A nanobody against ribosome-binding factor A

The binder covered a mostly helical patch of bacterial ribosome-binding factor A, where nonpolar side chains lay among several acidic residues and an arginine. It was a nanobody (VHH) of 119 residues.

Target sequence: MSKRPKMLASVVREVIAPVLRECPRACGVVAITEVEVSSDFSYATVYVSSLHELDLAMAFLEERLPQLKRALGQIRRRRIPELRFRKDPRAERGARLDALLG

Starting binder sequence: QLQLVESGGGLVQPGGSLRLSCEASGFTFSENPMYWYRQAPGKQRELVAFIFSSGSTLYADSVKGRFTISRDNAKNTVYLQMNSLRPEDTAIYYCVTDILVDGEIRSYWGKGTPVTVSS

Predicted complex (target, then binder):
């Protein structure tokens, strides 16, 4: 498994995606819009959007952080990156996507 | 069978306080989150406050600093302390939980308790 940022970002996305399905129903559709891995691989920043209640979706992911860290640790890597969650810079992305899709 | 029973609503003057309670049964209360939603006449339901099983909380901007959600796992009860009440807080308040059933999250709602804030 390469330590290249794109490979690690893909693994992080794959680990988080199943947990997103357990987000509170109040959030509607929750998505990872981007994963950025730091150059030294110490951090993975996960950008999140949701149709509704983005603050709740963010809080949910923070509550599940131990589960996510354990899942990352099952990959054959000696050190897992510190996960950081951030709102997508286009904070109204969920509402905008709903308007475009509907 | 799952039940959520709200109480504590009523009529109160602006600036007043109320404490809502929700007694829960039929699921493992301490392992599940609890919500308060409200719905005013002619408006959509809105999330008021959320409390995780861990005790971490989240509030709607419209109620931050005035409302406090809390839980008592020994009594299977979630509370909403509402202070500095305003006429725009008038609504039916619902107690809600999400339960994982067969790999799918499902929401369960109480019948609601009405709150009226009027001079």
């Amino acid at each position: 498994m390469s330590k290249r940022p794109k490979m690690l970002a893909s693994v992080v996305r794959e680990v988080i995606a199943p947990v997103l399905r357990e987000c509170p129903r109040a959030c509607g559709v929750v998505a990872i819009t981007e994963v950025e891995v730091s150059s030294d691989f110490s951090y993975a920043t996960v950008y999140v959007s949701s149709l509704h209640e983005l603050d709740l979706a963010m809080a949910f992911l923070e509550e599940r952080l131990p589960q996510l860290k354990r899942a990352l640790g099952q990959i054959r890597r000696r050190r897992i990156p510190e996960l950081r969650f951030r709102k997508d810079p286009r904070a109204e992305r969920g509402a905008r996507l709903d308007a475009l899709l509907g | 069978q799952l039940q959520l029973v709200e109480s504590g609503g009523g009529l109160v003057q602006p600036g007043g306080s109320l404490r809502l309670s929700c007694e829960a049964s039929g699921f493992t209360f301490s392992e599940n989150p609890m919500y308060w939603y409200r719905q005013a006449p002619g408006k959509q339901r809105e999330l008021v406050a959320f409390i995780f099983s861990s005790g971490s909380t989240l509030y709607a901007d419209s109620v931050k600093g005035r409302f406090t959600i809390s839980r008592d796992n020994a009594k299977n009860t979630v509370y909403l302390q509402m202070n500095s009440l305003r006429p725009e807080d008038t609504a039916i308040y619902y107690c809600v939980t999400d339960i994982l059933v067969d790999g799918e999250i499902r929401s369960y709602w109480g019948k609601g308790t009405p709150v009226t804030v009027s001079s």

All structures and effects here were computed, with each outcome decided by a prediction of the interface and none by an assay. Residues are numbered sequentially along each chain, without an antibody numbering scheme.

In the starting model, CDR2 of the binder lay along the target helix carrying D55 to E63, while CDR3 met target E22 and R25. Binder Y35 in CDR1 and F50 in CDR2 rested against target P24, and framework L47 touched target E53. Each mutant was made from the best design so far, called the template, and compared with it.

1. The first mutant carried S54R, and the predicted call was reduced binding. In the template, S54 of CDR2 formed a hydrogen bond with target E63. Arginine can in principle pair with a glutamate, but this mutant could not be placed reliably on the target. Its long side chain may have been a poor fit where a short hydroxyl already reached the carboxylate.

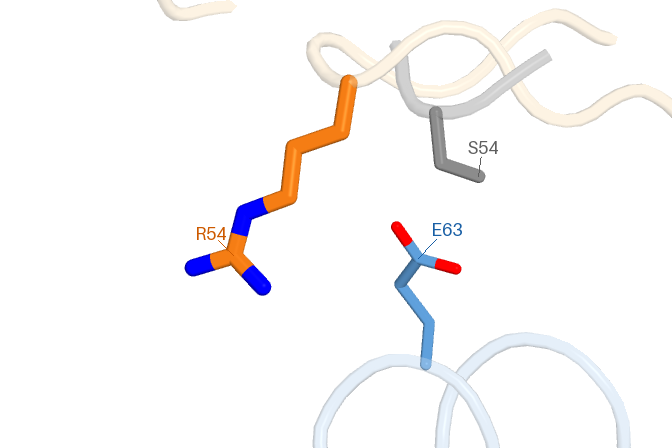
S54R beside target E63, with the old side chain in gray, the new one in orange and the target in blue. In every panel, a dashed line is a polar contact in that particular model; a bond that most other predictions lack is treated as absent in the text.

2. Introduced into this binder, I105Y was a predicted setback for binding. I105 in CDR3 had rested against target E22 and R25, with a hydrogen bond from its backbone to R25. With tyrosine there, no dependable bound arrangement emerged, which suggested that the aromatic ring was too bulky for the site.

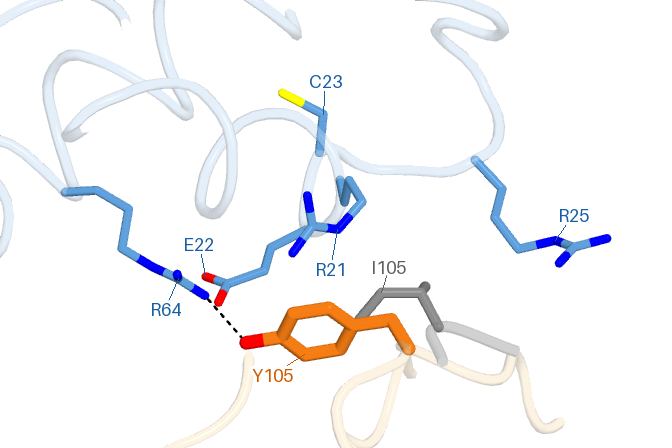
I105Y with target R21, E22, C23, R25 and R64.

3. The computed consequence of F50R was weakened binding. Binder F50 had bridged target P24 and L56, nonpolar residues from separate stretches of the chain. The mutant's position on the target was uncertain. Arginine probably served poorly because it replaced a flat hydrophobic ring with a flexible, charged group that is costly to shield from water.

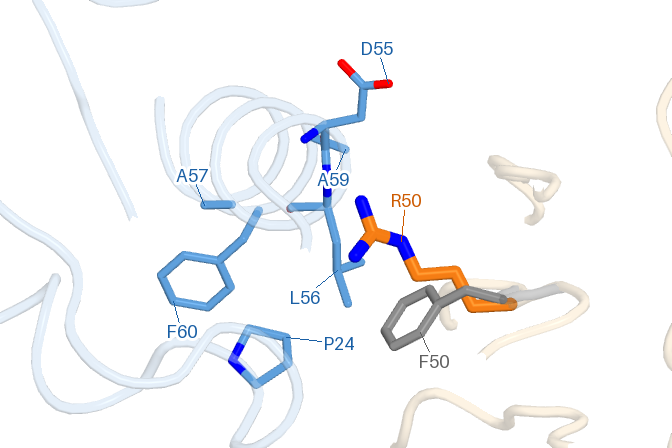
F50R laid onto the template's pose, with target P24, L56 and neighbouring residues.

4. For I105P, the predicted call was enhanced binding. Proline kept the CDR3 packing against target E22 and R25, although the backbone hydrogen bond to R25 was lost, and binder L100 gained a contact with E22. The compact ring may have fitted the aliphatic stems of these charged side chains better than isoleucine did. This mutant became the template.

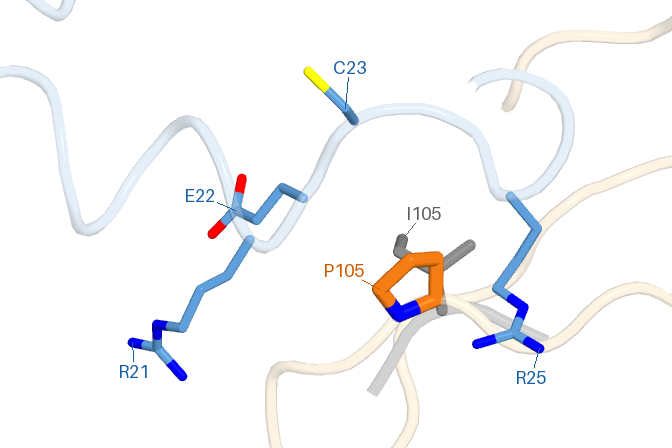
I105P with target R21, E22, C23 and R25.

5. In the new template, P105L was a neutral change for predicted binding. Leucine lay against target E22 and R25 as proline had, while the contact between binder L100 and E22 disappeared. Since the result was about the same, neither that contact nor proline's rigidity appeared to be essential. The template kept P105.

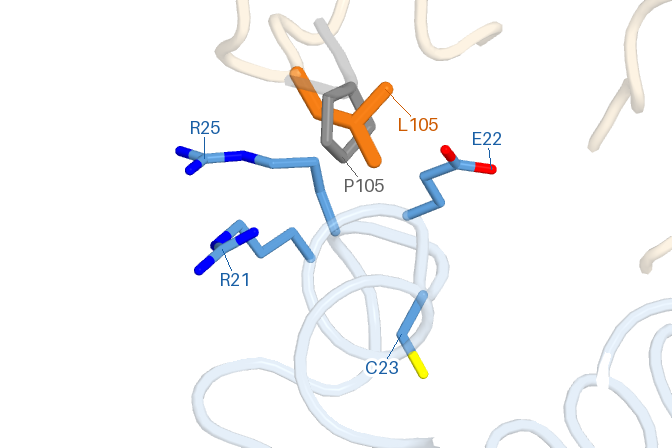
P105L with target R21, E22, C23 and R25.

6. The consequence of P105G was greatly weakened binding in the prediction. Glycine removed the side chain that had met target E22 and R25, and the model no longer settled on a convincing complex. Lost packing was a likely cause, perhaps compounded by a more flexible CDR3.

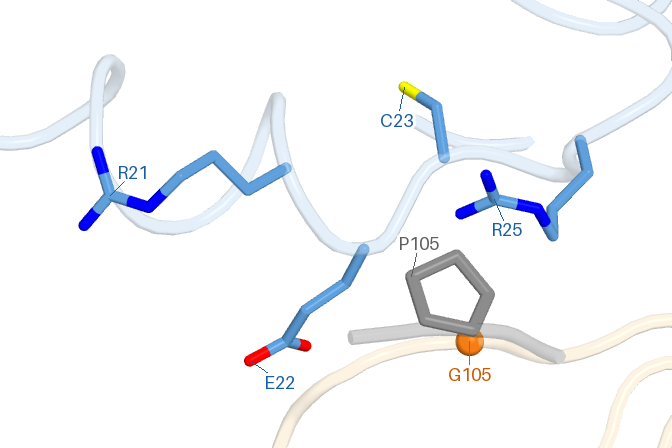
P105G with target R21, E22, C23 and R25.

7. Next came D98E, with a predicted call of sharply reduced binding. D98 in CDR3 had formed a hydrogen bond to the backbone of target R25 and also packed against that residue. Glutamate kept the charge, yet the mutant had no reliable placement. A bond to the backbone allows little adjustment, so an extra methylene may have put the carboxylate out of position.

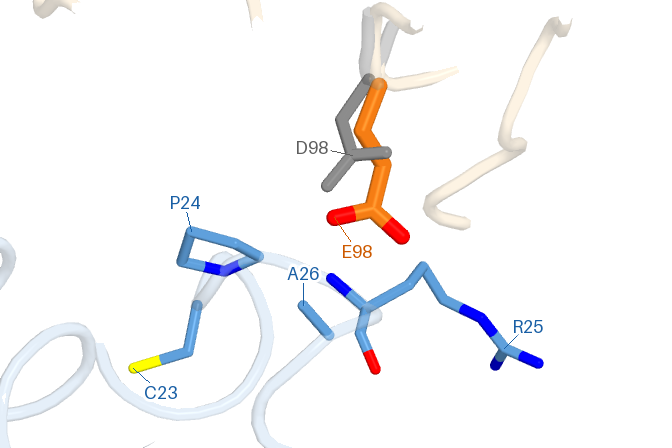
D98E laid onto the template's pose, with target C23, P24, R25 and A26.

8. Introduced into CDR2, L58K was a setback for modelled binding. In this template binder L58 touched target D55, whereas the lysine touched both D55 and L56. The contacts alone therefore did not explain the decline. One possibility was that a charged group fitted poorly beside the nonpolar L56, even with an aspartate nearby.

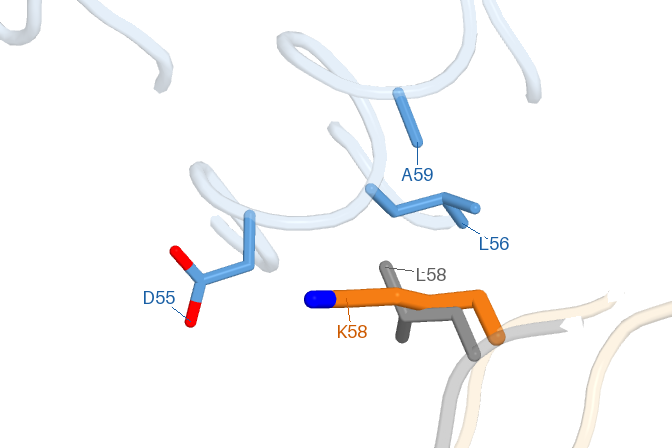
L58K with target D55, L56 and A59.

9. The predicted consequence of S54Y was much weaker binding. Binder S54 had been hydrogen bonded to target E63, and its replacement left the bound position unresolved. Tyrosine also offers a hydroxyl, but holds it at the far end of a large ring. As with arginine, size seemed to matter more than having a group able to bond with glutamate.

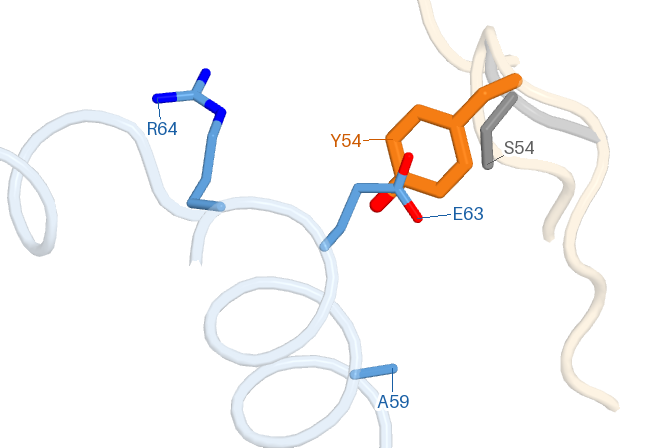
S54Y laid onto the template's pose, with target A59, E63 and R64.

10. Placed in the template, S56Y was a large setback for predicted binding. S56 in CDR2, hydrogen bonded to target E63 in the starting design, only grazed it in this template. Even so, the tyrosine mutant gave no trustworthy complex. A residue with little direct contact can still have little room, and the ring may have crowded the helix or disturbed the CDR2 turn.

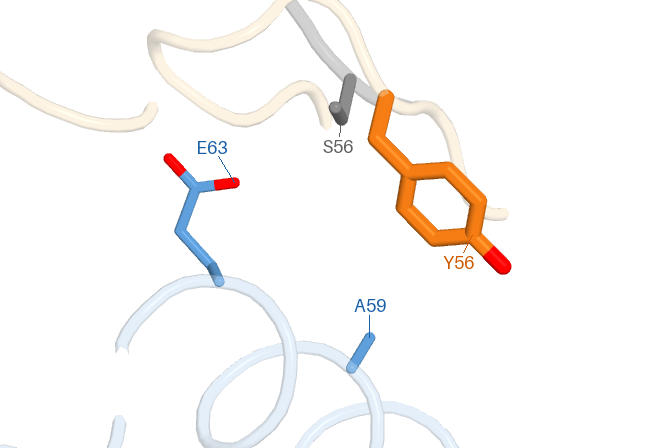
S56Y with target A59 and E63.

11. The computed consequence of Y35M was strengthened binding. Binder Y35 in CDR1 no longer held its original contact with target P24, and methionine made no consistent target contact either. Elsewhere, binder F52 gained packing against target L56, and binder L58 against target A59. The effect was probably indirect, with a more pliable side chain letting CDR2 settle onto the helix. The mutant became the template, now carrying Y35M/I105P.

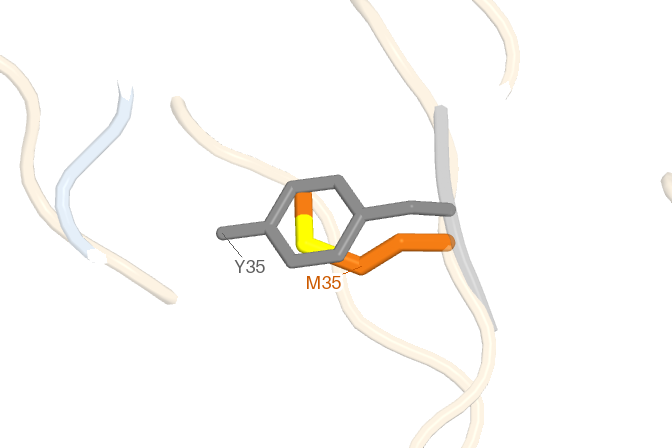
Y35M, with no target residue near enough to be drawn.

12. For D98Y, the predicted call was greatly reduced binding. The template's aspartate still lay against target R25 and bonded to its backbone, but the mutant could not be positioned with confidence. Tyrosine both removed the charge and added bulk, and either change could have disrupted this close polar contact.

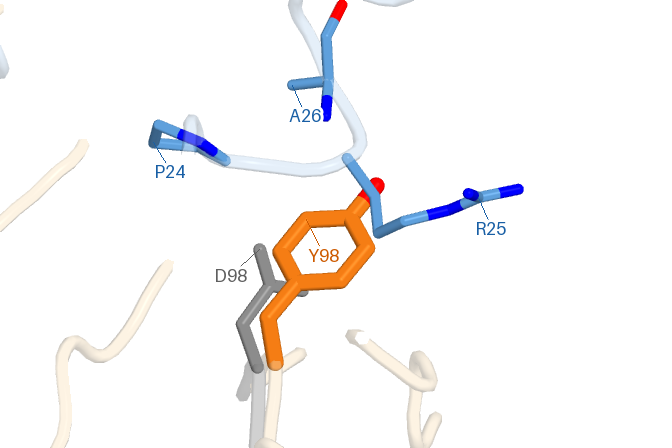
D98Y laid onto the template's pose, with target P24, R25 and A26.

13. Introduced again, this time into the Y35M/I105P template, S54R was a predicted setback for binding. Here the complex could be interpreted: the serine's hydrogen bond to target E63 was gone, and arginine made only glancing contact with that residue. This supported the inference that opposite charges are of little use unless the geometry lets them pair.

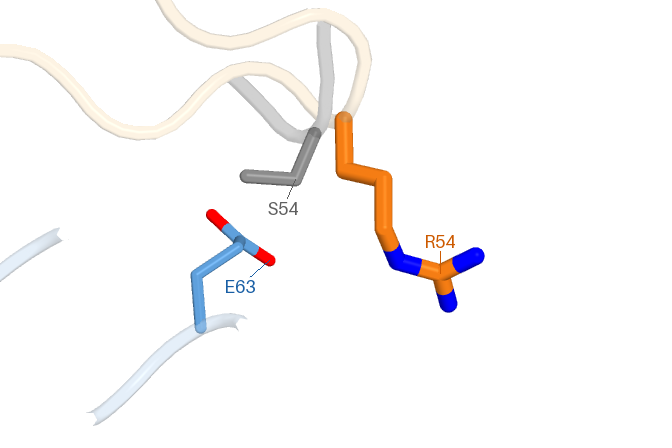
S54R beside target E63.

14. The modelled consequence of D98Q was much weaker binding. Aspartate had provided packing against target R25 and the bond to its backbone, whereas glutamine yielded no well-defined complex. Glutamine can form hydrogen bonds, but it is longer and uncharged. Together with the glutamate and tyrosine mutants, this pointed to a need for aspartate's short reach, possibly along with its charge.

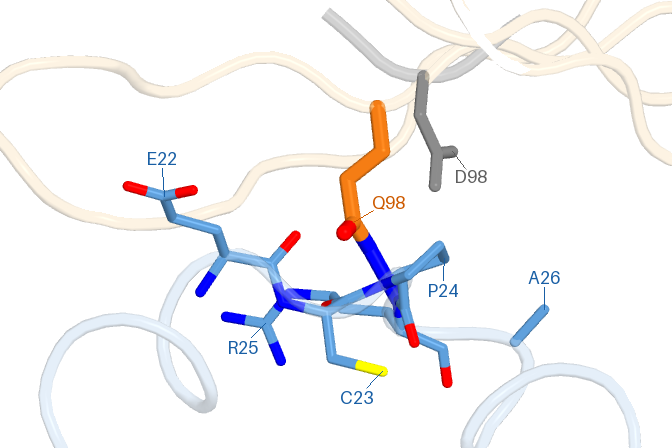
D98Q with target E22, C23, P24, R25 and A26.

15. With P105W, the predicted call was severely reduced binding. Binder P105 had sat against target E22 and R25, and tryptophan left the binder without a credible position. Across the variants at this site, a moderately sized aliphatic side chain seemed to fit best, with glycine offering too little surface and the aromatic rings too much bulk.

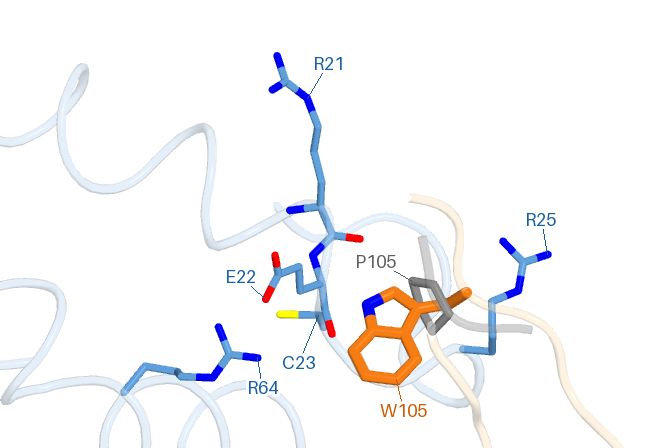
P105W laid onto the template's pose, with target R21, E22, C23, R25 and R64.

16. Introduced into CDR3, V101I was an improvement for predicted binding. Neither valine nor isoleucine made a lasting contact with the target, so the contacts did not explain the gain. The slightly larger side chain may have influenced the loop's own packing. The edit was carried forward into the template.

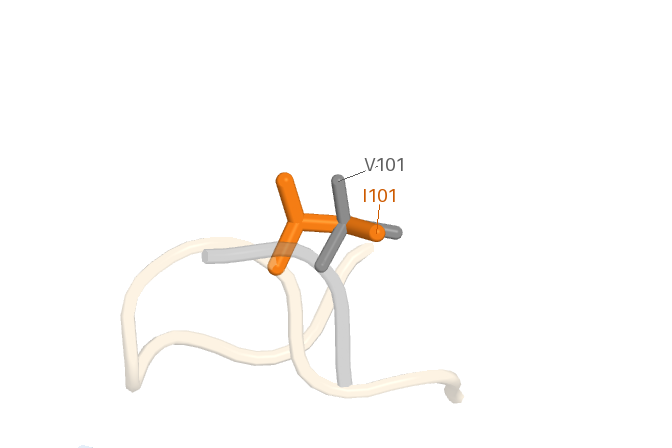
V101I, with no target residue near enough to be drawn.

17. The predicted consequence of F52K was greatly weakened binding. F52 in CDR2 had spread across target L56, A59, F60 and E63, and the lysine mutant had no reliable bound arrangement. Although lysine could in principle pair with E63, it probably could not replace a broad ring on this largely nonpolar face of the helix.

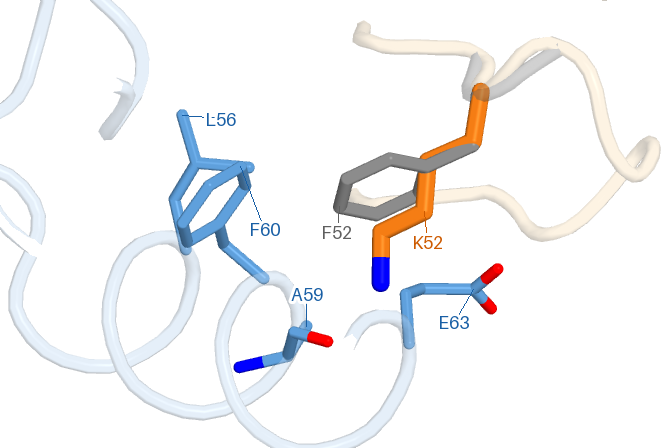
F52K laid onto the template's pose, with target L56, A59, F60 and E63.

The best design overall was mutant 16, carrying Y35M/V101I/I105P. Its predicted binding was far better than that of the starting design, although confidence in the modelled interface was only moderate.

Final binder sequence: QLQLVESGGGLVQPGGSLRLSCEASGFTFSENPMMWYRQAPGKQRELVAFIFSSGSTLYADSVKGRFTISRDNAKNTVYLQMNSLRPEDTAIYYCVTDILIDGEPRSYWGKGTPVTVSS

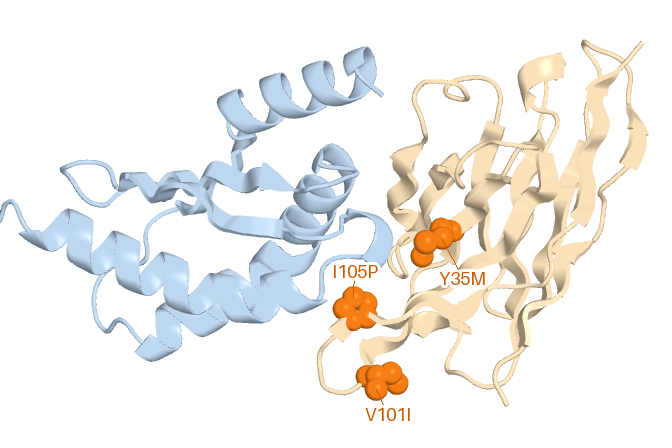
The whole final complex, with the target in pale blue, the binder in pale orange and the side chains changed by Y35M/V101I/I105P as orange spheres.

The predictions favored a binder that covered the target's nonpolar patch with hydrophobic side chains. In the final model, binder F50 lay on target P24 and L56, F52 on L56, A59, F60 and E63, and L58 on D55, L56 and A59. Framework L47 touched target E53 but was never varied. Short polar residues supplied the hydrogen bonds, with binder S54 and S56 reaching target E63 and D98 reaching the backbone of R25. Beside target E22, which binder L100 also touched, position 105 did best with proline or leucine. Away from direct contact, methionine at binder position 35 and isoleucine at 101 were preferred, for less certain reasons.

The predictions argued against positive charges at binder positions 50, 52, 54 and 58, despite the acidic residues on this surface. They also disfavored aromatic bulk at 54, 56 and 105, glycine at 105, and every replacement tried for D98, even glutamate.